# Side-chain replacements in an antibody Fv against AF_0905

The target was the UPF0292 protein AF_0905 from Archaeoglobus fulgidus.

Target sequence: MEDYKPFFEAIDELKEKSENGWVVVVEGKKDVRSLRAIGVSGEIVVFTGYASTADTLKDRKVIILTDSDAKGMEIEKGLVEALKTYGKIPDVEIKRKIFSNVRKEISKVEEISAFYEKISGIEL

Starting Fv, numbered sequentially along each chain: VH: QVQLVQSGAEVKKPGSSVKVSCKASGYTFTDYNIHWVRQAPGQGLEWIGVIILAYGYPAYNQKFKGRATITADKSTSTAYMELSSLRSEDTAVYYCARTEKEGKGKGGTLGVWGQGTLVTVSS VL: QIQLTQSPSSLSASVGDRVTITCSASSSVKYMYWYQQKPGKAPKAWIYKTSNLESGVPSRFSGSGSGTDYTLTISSLQPEDFATYYCQQYLGLPLTFGGGTKVEIK

The two are predicted to dock like this:
Amino acid sequence: MEDYKPFFEAIDELKEKSENGWVVVVEGKKDVRSLRAIGVSGEIVVFTGYASTADTLKDRKVIILTDSDAKGMEIEKGLVEALKTYGKIPDVEIKRKIFSNVRKEISKVEEISAFYEKISGIEL
Amino acid sequence: QVQLVQSGAEVKKPGSSVKVSCKASGYTFTDYNIHWVRQAPGQGLEWIGVIILAYGYPAYNQKFKGRATITADKSTSTAYMELSSLRSEDTAVYYCARTEKEGKGKGGTLGVWGQGTLVTVSS
Amino acid sequence: QIQLTQSPSSLSASVGDRVTITCSASSSVKYMYWYQQKPGKAPKAWIYKTSNLESGVPSRFSGSGSGTDYTLTISSLQPEDFATYYCQQYLGLPLTFGGGTKVEIK
């Protein structure tokens, strides 16, 4: 059962950064609902395109939290490159921490809240 | 029979710490979460935190973060709550309570409660 | 976090009266949970998931509501119903409780 402790630690790190002004970028509205359910309280932005999203976030601290699949990795890579043109380095490590220990179970950000409830016994 | 038995009443001075124990019996300890709730005299219930016993992972009410420490000893089926830097407003009855598992129809119910531990903080 | 406001804070009623206790949440919740507490005792789970009575709870008790507004009703108050009743929500953390409603029998 100790396999999921790193997942909880990553979720807490995400929540703390969100409370301290980091903006979380996700792929869709279902992802926003999932993150709100687990207590992510700060600003969440839905990806609208590489240039448009990067321009919106050029003066912000950014966490990229796209799905752990081919499309999500493509969006992450492209957005990292777009933010780099403004001299910004987004956090991509929280996503890796969240999914690396649960990849057999979930790959989508929208699945996080239901999975959190399942393994913690905490109703969301 | 499912049971939570808590340690006895304590009288403490301001600035000190208290550690309350909660011994579980009659079920598999790590299958359920243990919550800590307090009740000041004549007042309502206030949630302190929870430990997710499957993983030994605590979560706290922000009000108590930095002062409360929730732990467990799986070998003795005992949960602990320690509160440091005690003040007079920490005078309360402290309860441990077990949740019911989702999927049996009871959701977020605190279904089993310990008897309570009175902690009195006075100079 | 979600704040729960119970109303009234206390009441006195006669045996046989219909009693209604309300609990209002600061934002929408999925379910409401109710506890009965008698003096000197730990709370007891009473109603779960808004409307389901715990084992041993008399049928004169009922729960209802949705969204932000929930009620506990006692259709015909009995002497053994003297207690304080707390609502509780469990939509994520932190858990929050209402302030309680003390029910006294005249």

All structures and effects described here came from computational prediction of the interface, and none was measured.

## Round 1: heavy Gly56Asp

With heavy Gly56Asp included, the binder was predicted to track the starting design closely. This CDR-H2 glycine had no stable contact, and the aspartate only grazed target Lys5. Heavy Lys65 gained a salt bridge to target Glu19 without evident benefit, so the starting Fv remained the working design.

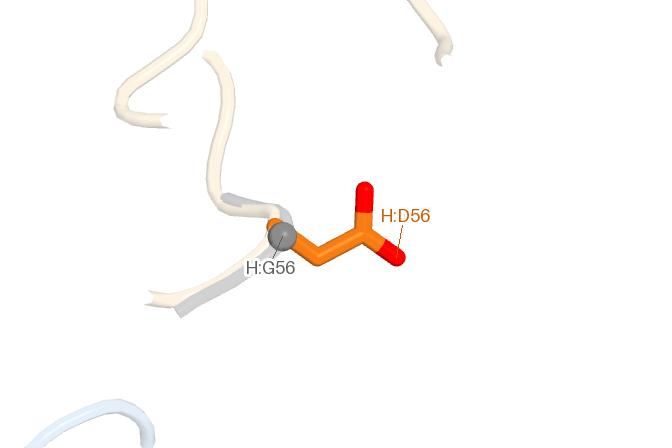
Heavy Gly56Asp, with no target residue near enough to draw; close-ups show the old side chain gray, the new one orange and target residues blue. Only one of the repeated predictions is pictured each time, with dashes for its possible hydrogen bonds; the text goes by what most predictions agree on, which may be fewer bonds.

## Round 2: heavy Glu102Gly

Against the target, heavy Glu102Gly made for a slightly better predicted binder. The CDR-H3 glutamate had sat near target Glu117, whereas glycine made no lasting contact. Relief of like-charge repulsion probably helped, even though light Tyr33 lost its hydrogen bond to target Glu123. The replacement was kept.

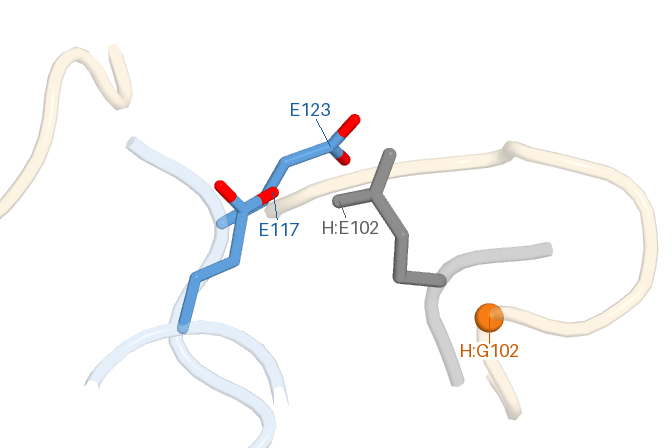
Heavy Glu102Gly, with target Glu117 and Glu123.

## Round 3: heavy Tyr57Ile

The next replacement was heavy Tyr57Ile, and the outcome was a steep decline in predicted binding. The CDR-H2 tyrosine had lain against the target's helical Lys5, Phe8, Glu9 and Asp12, hydrogen bonding to Asp12 and the Phe8 backbone. Isoleucine offers neither a flat ring nor a hydroxyl, which may explain why this Fv could not be placed reliably. Tyrosine stayed.

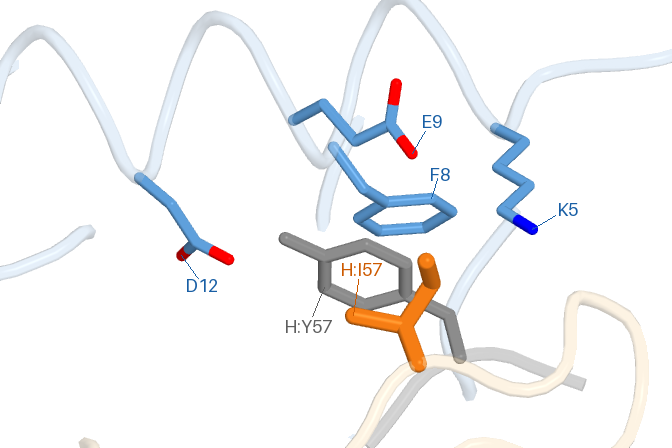
Heavy Tyr57Ile, with target Lys5, Phe8, Glu9 and Asp12.

## Round 4: heavy Asn33Thr

As long as it carried heavy Asn33Thr, the binder was expected to fall far short of the working design. The CDR-H1 asparagine had hydrogen bonded to the backbone of target Ser120. The shorter threonine leaned on target Ile122 instead, and the pose shifted.

The backbone of heavy Lys104, Gly105 and Lys106 now bonded to target Glu123, but heavy Ile52 and Tyr57 lost their packing against target Ile122 and Asp12, respectively. The asparagine apparently held the interface in register, and it was retained.

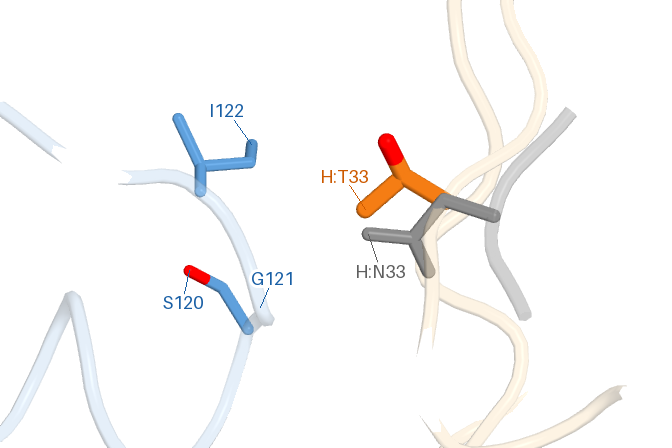
Heavy Asn33Thr, with target Ser120, Gly121 and Ile122.

## Round 5: heavy Val50Ile

Heavy Val50Ile made for an essentially unchanged binder in the prediction. One extra carbon in CDR-H2 turned a glancing contact with target Ile122 into proper packing. However, heavy Tyr55 came off target Ile119, and light Gly92 lost its main-chain hydrogen bond with target Glu123. These effects may have cancelled, and valine stayed.

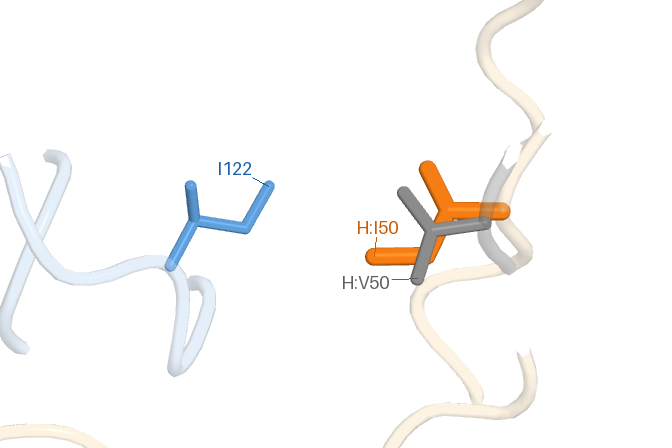
Heavy Val50Ile, with target Ile122.

## Round 6: heavy Tyr55Lys

The binder received heavy Tyr55Lys, and computed binding dropped sharply. This CDR-H2 ring had rested against target Met1, Tyr4, Phe8 and Ile119, while the lysine variant found no convincing placement. A flexible, charged side chain presumably suited that hydrophobic patch poorly, and it was discarded.

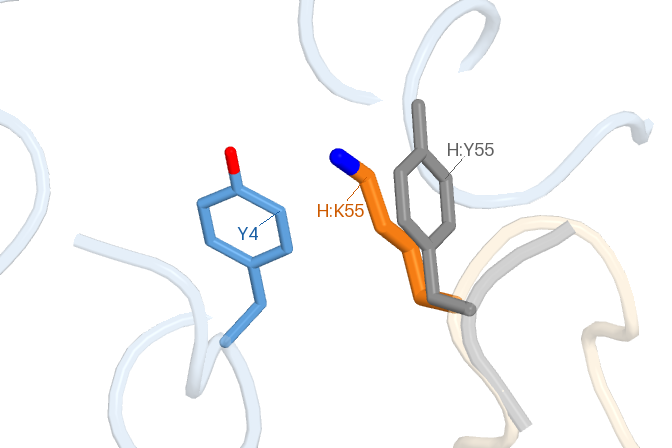
Heavy Tyr55Lys, with target Tyr4 and the old binder superimposed on the new pose.

## Round 7: light Lys49His

With light Lys49His in place, the binder was predicted to keep level with the working design. The CDR-L2 lysine had merely brushed target Glu123, and histidine made no persistent contact. Target Glu123 traded its hydrogen bond with light Gly92 for bonds with light Tyr33 and the heavy Gly105 backbone. Little seemed to depend on this side chain, and the replacement was dropped.

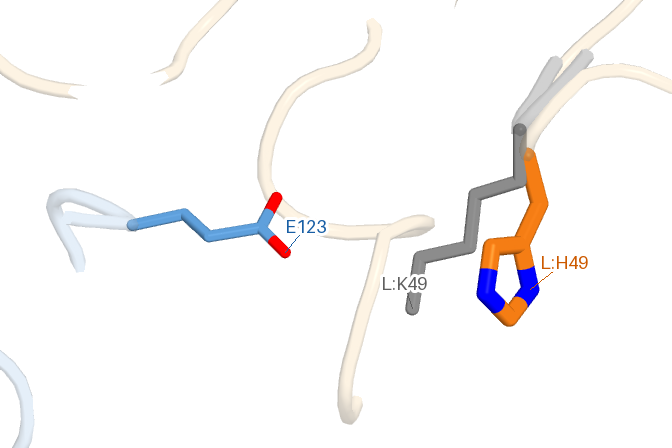
Light Lys49His, with target Glu123.

## Round 8: heavy Ala54Leu

Against the target, heavy Ala54Leu gave much the same modelled binding. The CDR-H2 alanine had just reached target Met1, and leucine settled against nothing, so its added hydrophobic surface apparently went unused. Light-chain contacts around target Glu123 rearranged again, and alanine stayed.

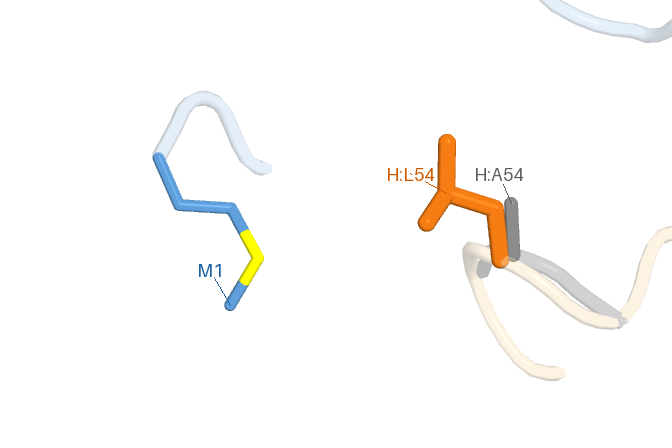
Heavy Ala54Leu, with target Met1.

## Round 9: heavy Ile52Arg

Heavy Ile52Arg came next, and the outcome was a large loss of predicted binding. The CDR-H2 isoleucine had bridged target Phe8, Ser120 and Ile122, where the two ends of the target chain met. With arginine, no trustworthy complex emerged, probably because this largely apolar site could not accommodate its length and charge. Isoleucine was retained.

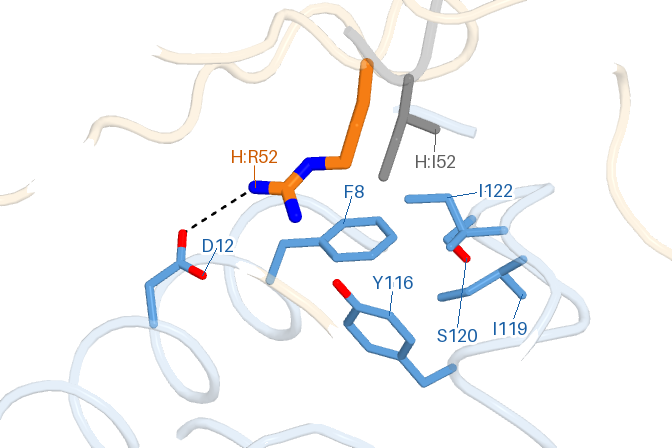
Heavy Ile52Arg, with target Phe8, Asp12, Tyr116, Ile119, Ser120 and Ile122.

## Round 10: heavy Pro58Ala, heavy Thr99Asp and light Leu91Asn

With heavy Pro58Ala, heavy Thr99Asp and light Leu91Asn together, the binder was predicted to outbind the working design. Heavy position 58 in CDR-H2 had no stable contact before or after, and heavy Asp99 in CDR-H3 newly skimmed target Gly121. In CDR-L3, light position 91 exchanged a marginal contact with target Leu124 for one with Glu123. Heavy Ile52 also lost its packing against target Ile122.

These contacts did not explain the gain, and this round could not assign it to one replacement. All three were carried forward.

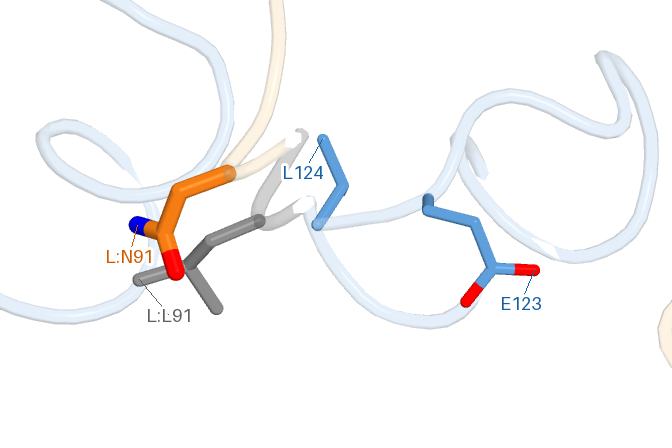
Light Leu91Asn, with target Glu123 and Leu124.

## Round 11: heavy Tyr57His

Heavy Tyr57His made for a worse predicted binder. Histidine preserved the packing against target Phe8 and Glu9 and the hydrogen bond to Asp12, but no longer packed against Lys5 or Asp12. New polar links from heavy Gln62 and Lys65 to target Glu19 and Glu16 did not compensate. Taken with the isoleucine result, this suggested that a small polar ring could do only part of the job. Tyrosine stayed.

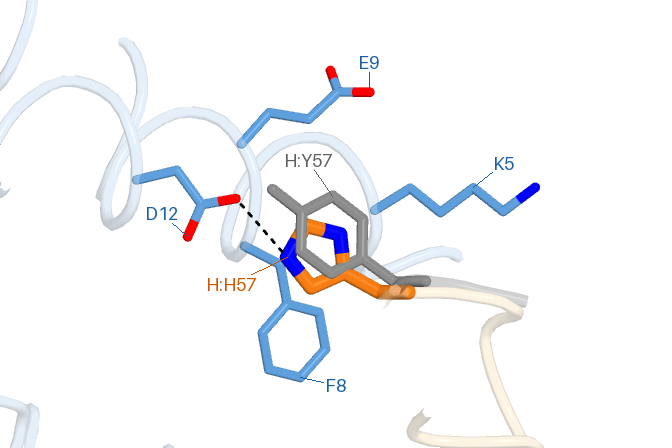
Heavy Tyr57His, with target Lys5, Phe8, Glu9 and Asp12.

## Round 12: heavy Ala58Thr, Lys104Asp and Lys106Tyr

The heavy chain received Ala58Thr, Lys104Asp and Lys106Tyr, and the outcome was a decline in computed binding. None of these positions steadily touched the target before or after. Heavy Tyr57 lost its packing against target Glu9, while heavy Lys101 gained a salt bridge to target Glu117 and heavy Tyr55 a hydrogen bond to the target Ile119 backbone. A more negative CDR-H3 may have suited this acidic surface poorly, but no single cause was isolated. The set was discarded.

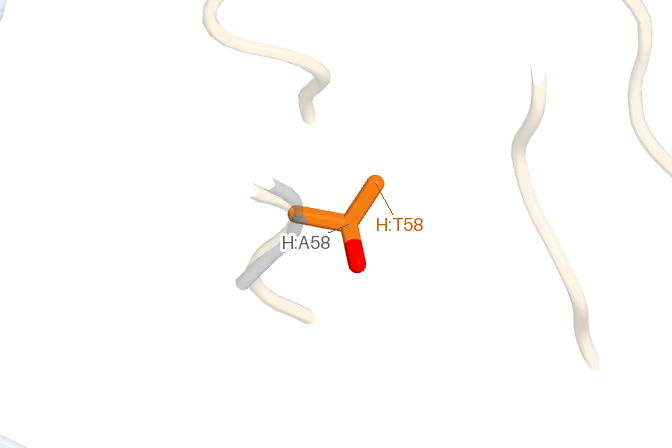
Heavy Ala58Thr, with no target residue near enough to draw.

## Round 13: light Asn91Leu

With the reversion light Asn91Leu, the binder was expected to match the working design closely. Leucine packed against target Leu124 in place of asparagine's faint contact with Glu123, and light Lys49 gained a salt bridge to that glutamate. The gain in round 10 therefore probably came from one or both heavy-chain replacements. Asparagine stayed.

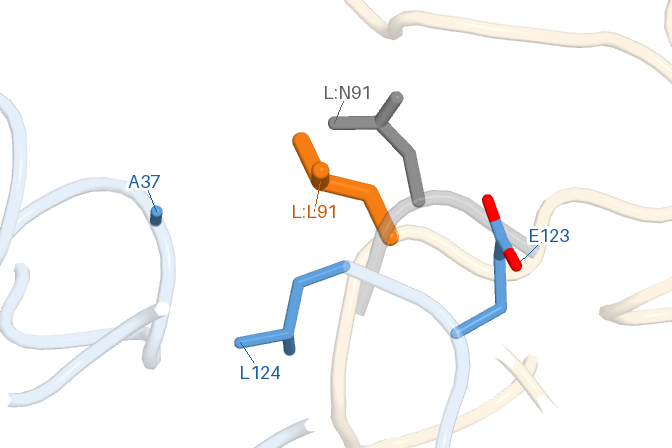
Light Asn91Leu, with target Ala37, Glu123 and Leu124.

## Round 14: heavy Ala54Lys

Against the target, heavy Ala54Lys made for a better predicted binder, and it was kept. Neither residue held a steady contact. Light Tyr33 regained its hydrogen bond to target Glu123, but that had also happened without benefit in rounds 7 and 8. Since leucine had made no difference here, longer-range attraction to the acidic surface was plausible, though the contacts did not establish it.

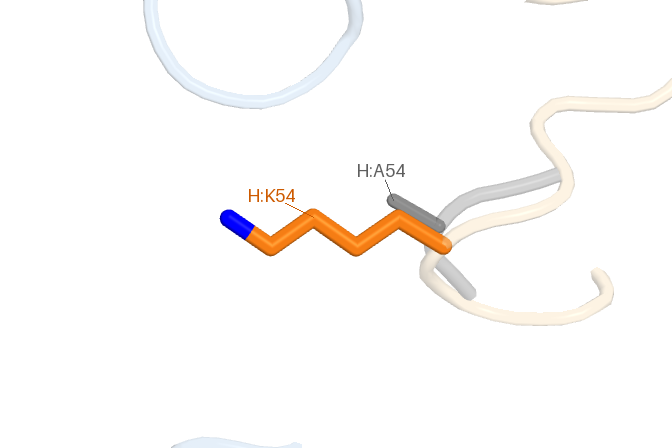
Heavy Ala54Lys, with no target residue near enough to draw.

## The final design and what the predictions favored

The best design carried heavy Ala54Lys, Pro58Ala, Thr99Asp and Glu102Gly with light Leu91Asn, and was predicted to bind far better than the starting Fv.

Final sequence: VH: QVQLVQSGAEVKKPGSSVKVSCKASGYTFTDYNIHWVRQAPGQGLEWIGVIILKYGYAAYNQKFKGRATITADKSTSTAYMELSSLRSEDTAVYYCARDEKGGKGKGGTLGVWGQGTLVTVSS VL: QIQLTQSPSSLSASVGDRVTITCSASSSVKYMYWYQQKPGKAPKAWIYKTSNLESGVPSRFSGSGSGTDYTLTISSLQPEDFATYYCQQYNGLPLTFGGGTKVEIK

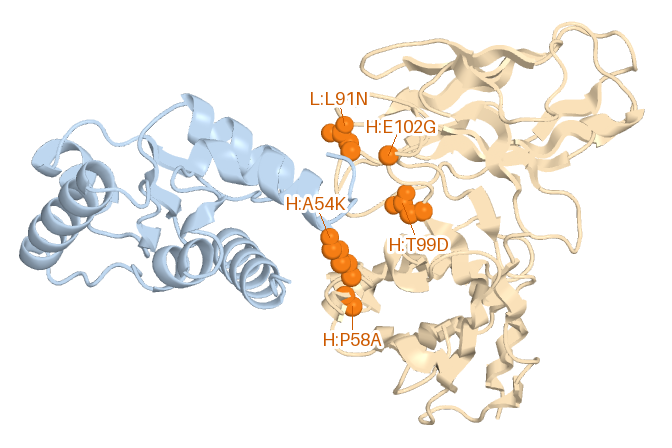
The final complex, with the target pale blue, the binder pale orange and side chains that differ from the start as orange spheres.

The predictions favored an interface built on four heavy-chain residues. Tyr57 supplied a large, hydrogen-bonding ring against target Phe8 and Asp12, and Tyr55 an aromatic face for target Tyr4, Phe8 and Ile119. Ile52 set a compact hydrophobic group against target Phe8 and Ser120, while Asn33 offered an amide to the target Ser120 backbone.

At the target's tail, Ile122 was covered by the apolar surfaces of heavy Val50, light Tyr90 and light Leu93. Target Glu123 took hydrogen bonds from light Tyr33 and the backbones of heavy Gly108 and light Gly92.

The predictions disfavored long, positively charged side chains at heavy positions 52 and 55, and smaller residues at heavy 33 and 57. At the rim, they favored lysine at heavy 54 and, more mildly, keeping acidic side chains away from target Glu117.